The target was an S4 domain protein from Rhodobacterales, and the sequence used here may cover just one domain of it.

Target sequence: MSEPRLTLRLDKWLWHARFCKSRAIAHALVVEGRIRVNGQPTDKPARAVGYADVLTFMQGGRVRVVRVLDIGTRRGPAEEARLLYEDLTADTAPSAVVPEM

Starting binder, a 91-residue minibinder: SILYYTYEEISELVKQGKYLGVFKEALRQGNNEIVADILLAIVGAYKPEEAYRRVKELFKIALEYGASADLVEEFEATLALVKMYIAKANQ

Here is the predicted structure of the unmutated complex.
């Protein structure tokens, strides 16, 4: 009955997906309570995230809403990282480059 | 030959002070995932001033191994994080 989907720590996923340029920055972002998972704020870097979870956070002064598509196996190049999520931010211009936090 | 540890396993090694061998092997293999896990486990396992000293010691070793620019950035961000914790501990 259960569906054991693969999960990864929230801080590590943010780093794999290249929203944060270091694990330490991702850790701080989460500990500061600046991320919601499925609408619920969290301050736990170890919070498990996986397929279909929706993350909400600020990046570069913009609210970002993304759906997790995969946890990946490593922090790869940007094109690999973009495959880990679907951008749900409404009216977002395609290909806008936002610097990693 | 391929290092694999869960974060919990890394955290336990760090609490026991037994991380140096794994750290050096992770550097040799270019496994920045394990290196970053060790650094954050140190931040969680030690008081801020001690974590700072330990991260600095590992940074020197990483530089001797020829740490990439990305890895240098990870160390610098970790030291900044620990400095923030040192400042909070002094409040």
């Amino acid at each position: 009955m259960s569906e054991p989907r693969l999960t990864l720590r929230l801080d590590k996923w943010l780093w794999h997906a290249r929203f944060c340029k270091s694990r330490a920055i991702a850790h701080a972002l989460v500990v500061e309570g600046r991320i919601r998972v499925n609408g619920q704020p969290t301050d736990k870097p170890a919070r498990a995230v996986g397929y279909a979870d929706v993350l909400t956070f600020m990046q570069g002064g913009r609210v970002r809403v993304v759906r997790v598509l995969d946890i990946g196996t490593r922090r790869g190049p940007a094109e690999e990282a973009r495959l880990l999520y679907e951008d749900l931010t409404a009216d977002t211009a395609p290909s806008a480059v936002v610097p990693e936090m | 030959s391929i290092l694999y540890y869960t974060y919990e396993e890394i955290s336990e090694l760090v609490k026991q002070g037994k991380y140096l061998g794994v750290f050096k092997e992770a550097l040799r293999q270019g496994n920045n995932e394990i290196v970053a896990d060790i650094l954050l486990a140190i931040v969680g396992a030690y008081k801020p001033e001690e974590a700072y000293r330990r991260v600095k010691e590992l940074f020197k070793i990483a530089l001797e191994y020829g740490a990439s620019a990305d890895l240098v950035e990870e160390f610098e961000a970790t030291l900044a994080l620990v400095k923030m914790y040192i400042a909070k501990a002094n409040q």

The site on the target combined helical residues (Lys12, Trp15, His16, Arg23, Ala24, Ile25, His27 and Ala28) with loop residues (Arg9, Arg18, Lys21, Ser22, Arg74 and Arg75). The binder faced it mainly with helices 3 and 5, helped by helix 1.

All structures and binding effects described here were inferred by computation, not observed. Each step made one substitution in the parent sequence, meaning the best design up to that point, and was compared with it.

## Step 1: p.Asp37Tyr

In helix 3, p.Asp37Tyr was predicted to weaken binding greatly. The binder's aspartate had formed salt bridges with target Lys12 and Arg23. With tyrosine, the complex could not be modelled reliably, so its contacts were unknown. Trading a compact, negative group for a bulky, neutral ring plausibly cost both charge pairing and fit. The aspartate stayed.

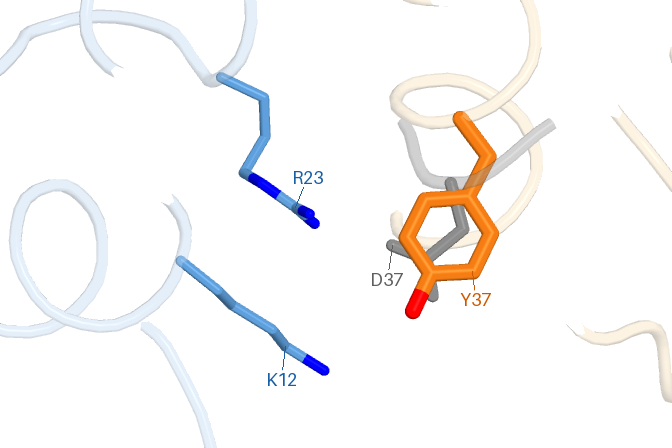
The p.Asp37Tyr substitution beside target Lys12 and Arg23, with the old side chain in gray, the new one in orange and target residues in blue. Here and below, any dashes link polar atoms that lie close in one sampled model; only those that persist from model to model count as bonds in the text.

## Step 2: p.Glu73Tyr

With p.Glu73Tyr, in helix 5, predicted affinity was essentially unchanged. The glutamate had rested against target Lys21 and made a salt bridge to it. Tyrosine gave up that bridge but lay across target Lys21, Ser22 and Ile25. The broader contact may have offset the lost charge pair, or the pair may have mattered little. The parent sequence was kept.

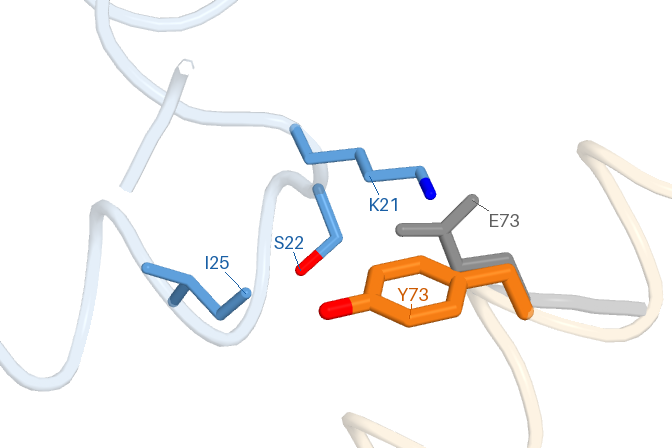
The p.Glu73Tyr substitution with target Lys21, Ser22 and Ile25.

## Step 3: p.Glu33Ala

The helix 3 substitution p.Glu33Ala brought a large predicted loss. This glutamate had packed against target Lys12 and Trp15, paired its charge with Lys12, and hydrogen-bonded to His16 and the backbone of Arg75. Alanine retained only the Trp15 contact. A methyl group has neither the reach nor the oxygens for such a network, which probably explained the loss. Glu33 remained.

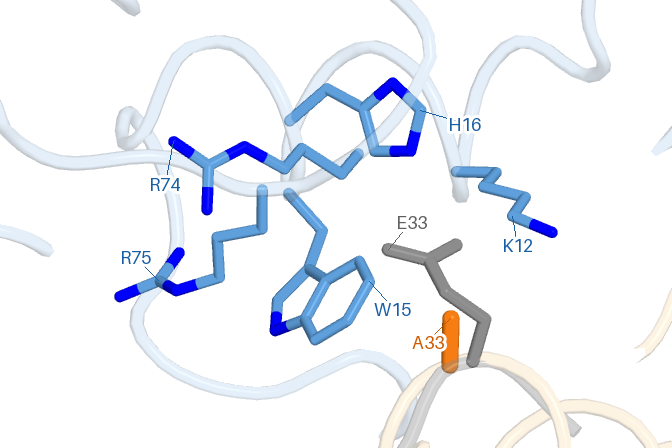
The p.Glu33Ala substitution with target Lys12, Trp15, His16, Arg74 and Arg75.

## Step 4: p.Thr78Tyr

In helix 5, p.Thr78Tyr came out far behind in the prediction. The threonine had only grazed target Ala24, and the tyrosine variant gave no trustworthy arrangement of the two proteins. One possible reading was that the ring needed more room than this position offered: a light contact need not mean an empty space. The substitution was dropped.

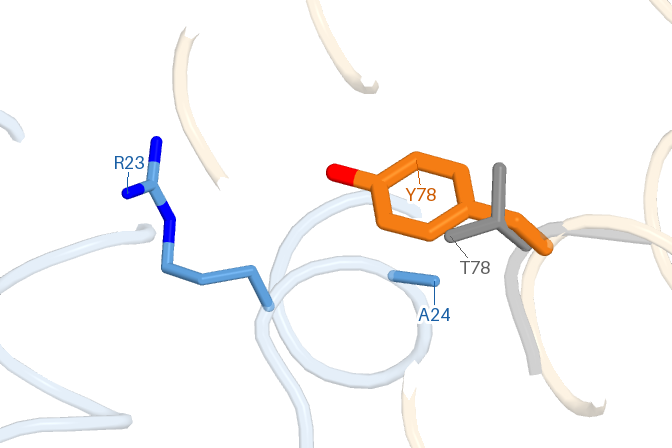
The p.Thr78Tyr variant laid onto the pose of the parent sequence, with target Arg23 and Ala24.

## Step 5: p.Tyr7Glu

In helix 1, p.Tyr7Glu was predicted to strengthen binding. Tyrosine had leaned on target Arg9, whereas glutamate formed salt bridges with target Lys12 and Arg23. Elsewhere, binder Glu33 gained contact with target Arg74 and binder Leu81 with target Ala28, while binder Glu73 lost its bridge to target Lys21. An acid seemed to suit this positively charged patch better than a neutral ring. The variant became the parent sequence.

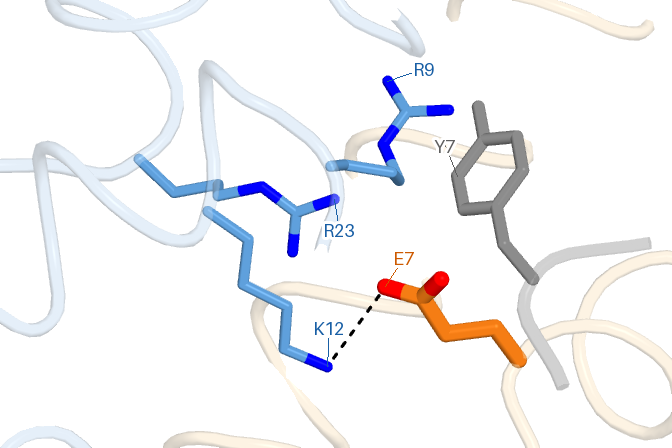
The p.Tyr7Glu substitution with target Arg9, Lys12 and Arg23.

## Step 6: p.Ala77Met

Predicted affinity fell sharply with p.Ala77Met, in helix 5. Alanine had sat against target Ile25, and methionine touched Ser22 as well. Binder Glu73 regained its bridge to target Lys21, but binder Glu7 lost its bridge to target Arg23, and binder Leu40 parted from target His27. The longer side chain may have nudged the binder out of its close fit. Alanine was retained.

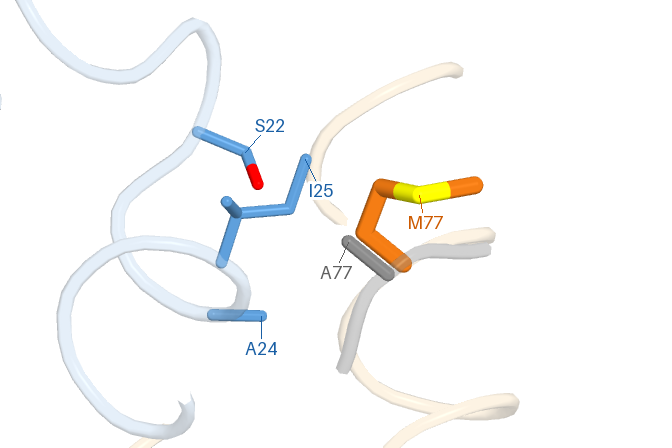
The p.Ala77Met substitution with target Ser22, Ala24 and Ile25.

## Step 7: p.Glu73Lys

The charge reversal p.Glu73Lys, in helix 5, was predicted to bind more weakly. By now the glutamate only brushed target Lys21, and lysine made no lasting contact with the target. Since neutral tyrosine had been tolerated here, the likelier problem was the positive charge brought near a positive surface, rather than the missing acid. The parent sequence stood.

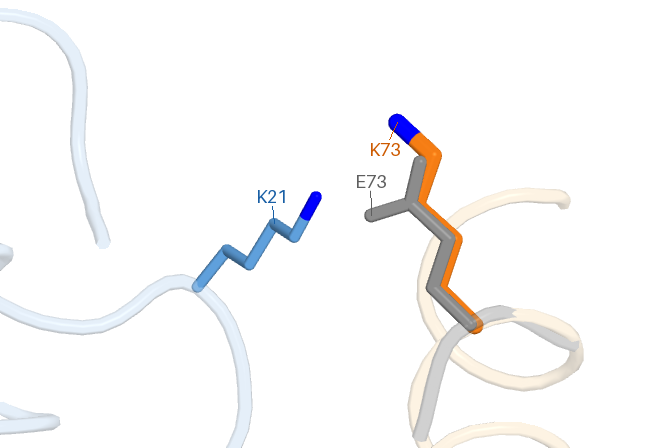
The p.Glu73Lys substitution with target Lys21.

## Step 8: p.Glu7Lys

Back in helix 1, p.Glu7Lys produced a large predicted loss. The salt bridges to target Lys12 and Arg23 disappeared, and the lysine sat close to the like-charged target Arg9. Binder Glu33 also lost its hold on target Arg74 and the Arg75 backbone, and binder Asp37 its bridge to target Lys12. Repulsion appeared to unsettle the neighbouring contacts too. Glu7 stayed.

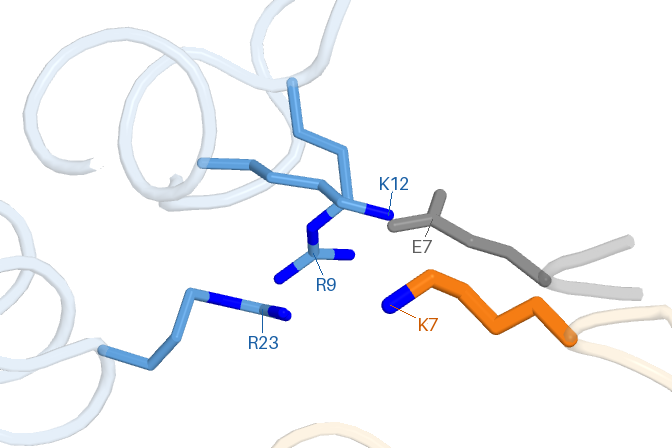
The p.Glu7Lys substitution with target Arg9, Lys12 and Arg23.

## Step 9: p.Glu7Asn

At the same position, p.Glu7Asn came out behind in the prediction. Shorter and uncharged, asparagine replaced the glutamate's salt bridges with glancing contacts to target Arg9 and Lys12, and binder Glu33 slipped off target Arg74. Glutamate had now outdone tyrosine, asparagine and especially lysine, suggesting that this position called for negative charge and that polarity alone was not enough. It was kept.

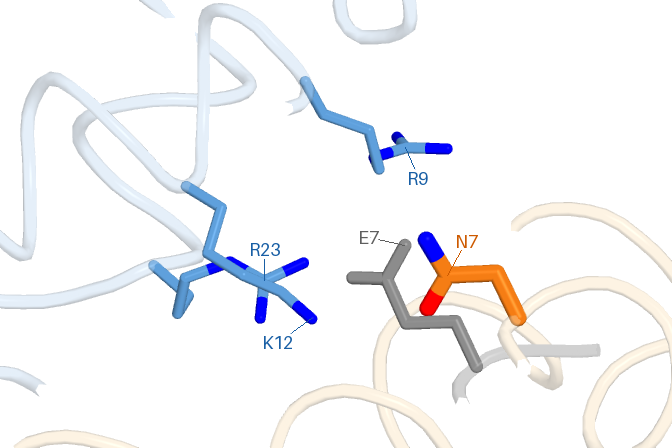
The p.Glu7Asn substitution with target Arg9, Lys12 and Arg23.

## Step 10: p.Leu40Phe

In helix 3, p.Leu40Phe lowered predicted affinity. Like leucine, phenylalanine packed against target Arg23, Ala24 and His27, but its surroundings shifted. Binder Asp70 gained a salt bridge to target Arg18. Binder Glu74 gained packing and a hydrogen bond with target Trp15, while losing its packing on Arg23 and its bond to the Ala24 backbone. Binder Ala36 also left target Arg23. The ring may have been too bulky, and it was not adopted.

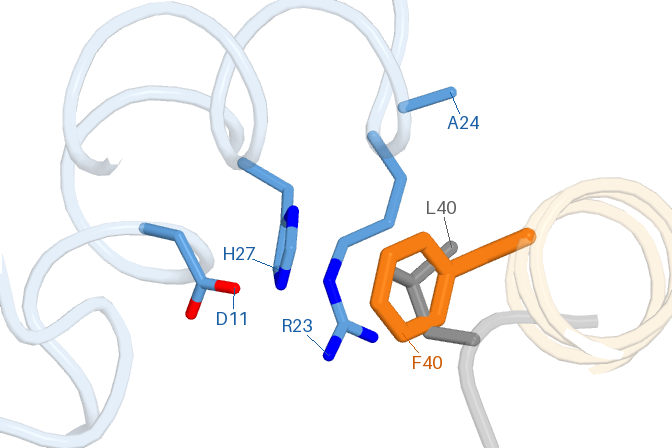
The p.Leu40Phe substitution with target Asp11, Arg23, Ala24 and His27.

## Step 11: p.Tyr85Ile

The helix 5 substitution p.Tyr85Ile was predicted to weaken binding. Tyrosine had hydrogen-bonded to target His27, while isoleucine, shorter and with no hydroxyl, made no steady contact. Binder Leu81 also came away from target His27 and Ala28, so the tyrosine may have helped hold this end of the helix against the target. Tyr85 remained.

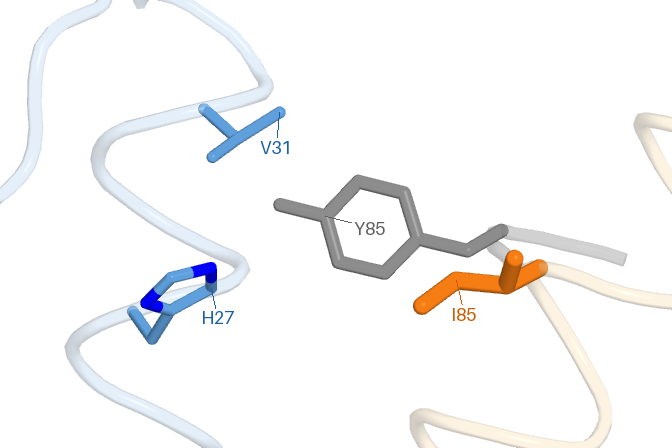
The p.Tyr85Ile substitution with target His27 and Val31.

## Step 12: p.Leu40Val

In helix 3, p.Leu40Val came out ahead in the prediction. Valine kept leucine's contacts with target Arg23, Ala24 and His27. Binder Asp70 and Glu74 made the same gains and losses as with phenylalanine, so those shifts alone could not explain the result. This time binder Ala36 stayed on target Arg23, though binder Leu81 left target His27.

Size offered the simplest inference: valine did better than leucine, and leucine better than phenylalanine, perhaps because a smaller side chain let the helix settle more comfortably. This variant, carrying Glu7 and Val40, became the parent sequence.

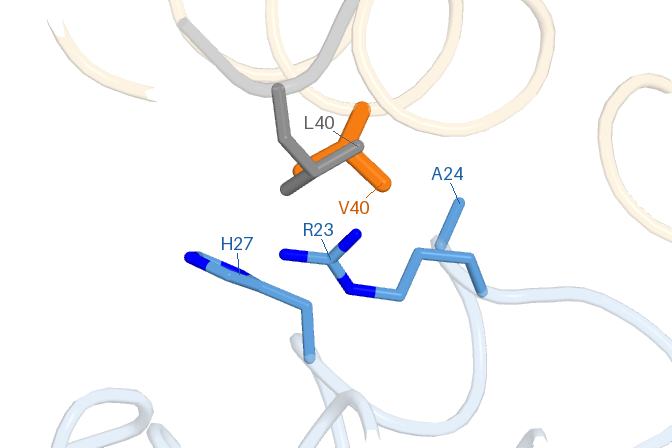
The p.Leu40Val substitution with target Arg23, Ala24 and His27.

## Step 13: p.Asp70Trp

Predicted affinity dropped steeply with p.Asp70Trp, in helix 5. The aspartate's salt bridge to target Arg18 vanished, and tryptophan found no stable contact in return. Binder Glu73 also stopped packing against target Lys21. The large ring apparently could not stand in for a charge pair at this spot, and Asp70 was retained.

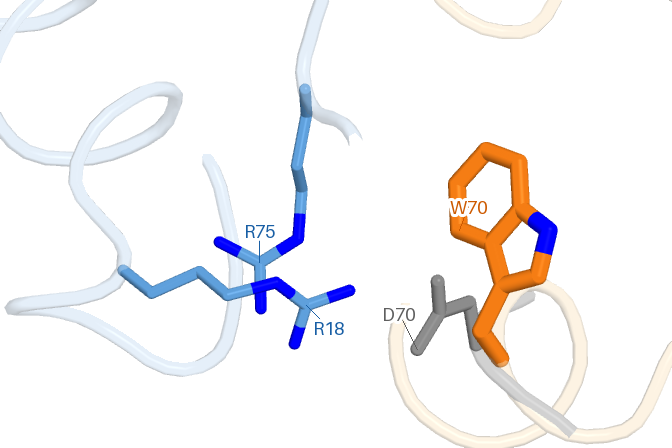
The p.Asp70Trp substitution with target Arg18 and Arg75.

## Step 14: p.Glu74Leu

The variant with p.Glu74Leu, in helix 5, was predicted to bind more weakly. Leucine preserved the glutamate's packing against target Trp15 and Ser22, but could not make its hydrogen bonds to Trp15 and the Arg23 backbone. Binder Glu73 gained a bridge to target Arg75, while binder Glu33 lost its bridge to target Lys12 and binder Ala36 left target Arg23. Packing alone seemed insufficient, and the glutamate stayed.

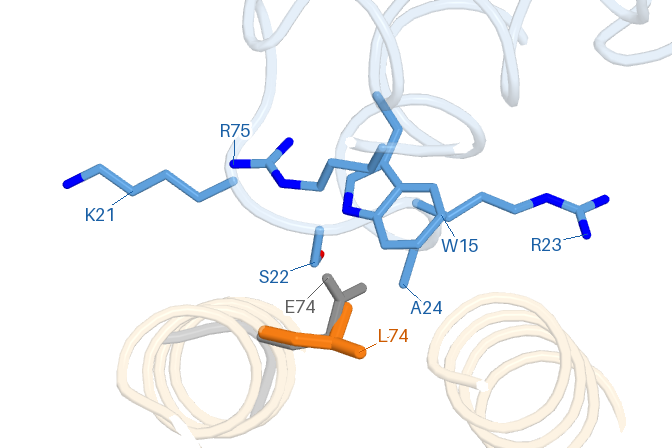
The p.Glu74Leu substitution with target Trp15, Lys21, Ser22, Arg23, Ala24 and Arg75.

## Step 15: p.Glu74Pro

At the same position, p.Glu74Pro gave a predicted loss. Proline touched only target Ser22. Binder Asp70 and Glu73 gained bridges to target Arg75, but binder Glu7 left target Arg9, and binder Glu33 again lost its bridge to target Lys12. Proline can distort a helix, yet leucine had also fallen short, so the missing hydrogen bonds were the likelier shared cause. The parent sequence was unchanged.

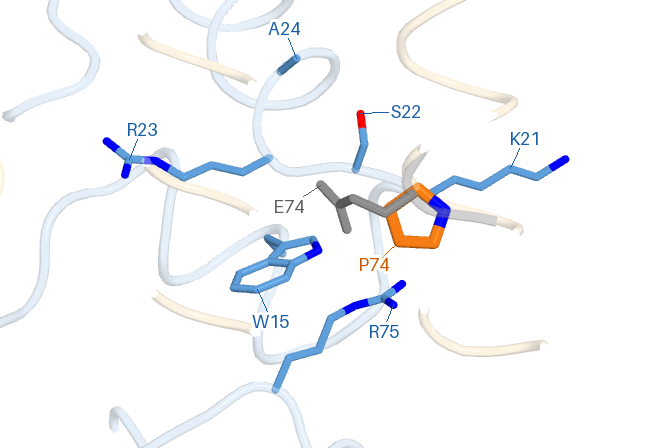
The p.Glu74Pro substitution with target Trp15, Lys21, Ser22, Arg23, Ala24 and Arg75.

## Step 16: p.Glu64Lys

In helix 4, p.Glu64Lys left predicted binding about level. Neither glutamate nor lysine kept any contact with the target. The same charge reversal had been costly at binder positions 7 and 73, which suggested that charge mattered mainly close to the site. The substitution was not carried forward.

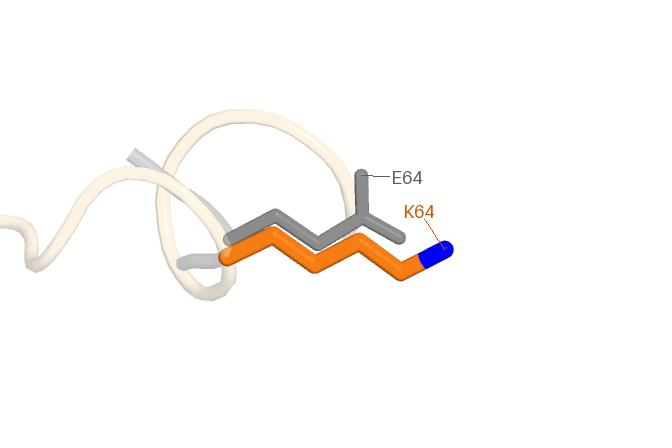
The p.Glu64Lys substitution, with no target residue close enough to be drawn.

## Step 17: p.Leu81Asn

In helix 5, p.Leu81Asn was predicted to bind far more weakly. Leucine had covered target Ala24, Ile25 and Ala28, a nonpolar patch, whereas asparagine reached only Ile25. Binder Glu33 also lost its bridge to target Lys12. A polar amide was probably a poor match for side chains that offered it no hydrogen bonds. Leu81 stayed.

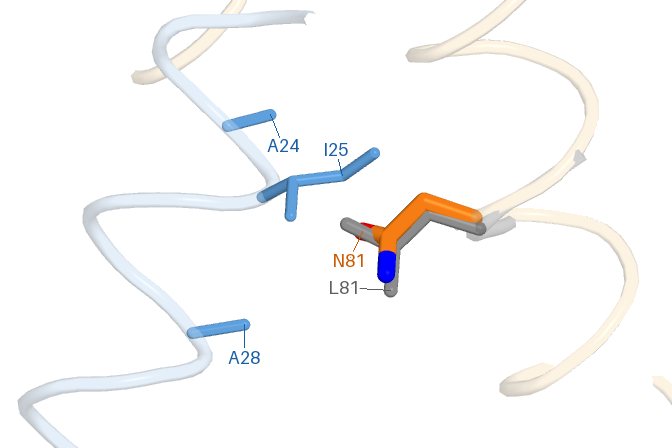
The p.Leu81Asn substitution with target Ala24, Ile25 and Ala28.

## The final design and what the target favored

The best design was the one from step 12, combining p.Tyr7Glu and p.Leu40Val. It came out far ahead of the starting binder in the prediction, with a confidently modelled interface.

Final sequence: SILYYTEEEISELVKQGKYLGVFKEALRQGNNEIVADILVAIVGAYKPEEAYRRVKELFKIALEYGASADLVEEFEATLALVKMYIAKANQ

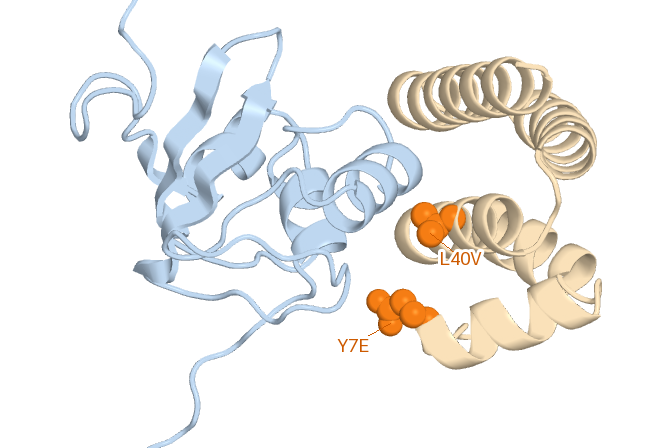
The whole final complex, with the target in pale blue, the binder in pale orange and the side chains that differ from the start as orange spheres.

The predictions favored acidic binder residues placed against the target's basic ones. In the final model, Glu7 and Glu33 paired with target Lys12, Asp37 with target Arg23, and Asp70 with target Arg18. Hydrogen bonds also appeared to count: from binder Glu33 to target His16 and the Arg75 backbone, and from binder Glu74 to target Trp15 and the Arg23 backbone.

Along the target's helical surface, they favored modest nonpolar side chains: valine at binder position 40, alanine at 77, and leucine at 81 over target Ala24, Ile25 and Ala28. Tyrosine was preferred to isoleucine at binder position 85, although its bond to target His27 was not among the final model's contacts. Binder position 73 tolerated tyrosine, and position 64 tolerated lysine.

In the binder, the predictions argued against positive charge at positions 7 and 73, extra bulk at 40, 77 and 78, a polar replacement at 81, and giving up the acids at 7, 33, 37, 70 and 74.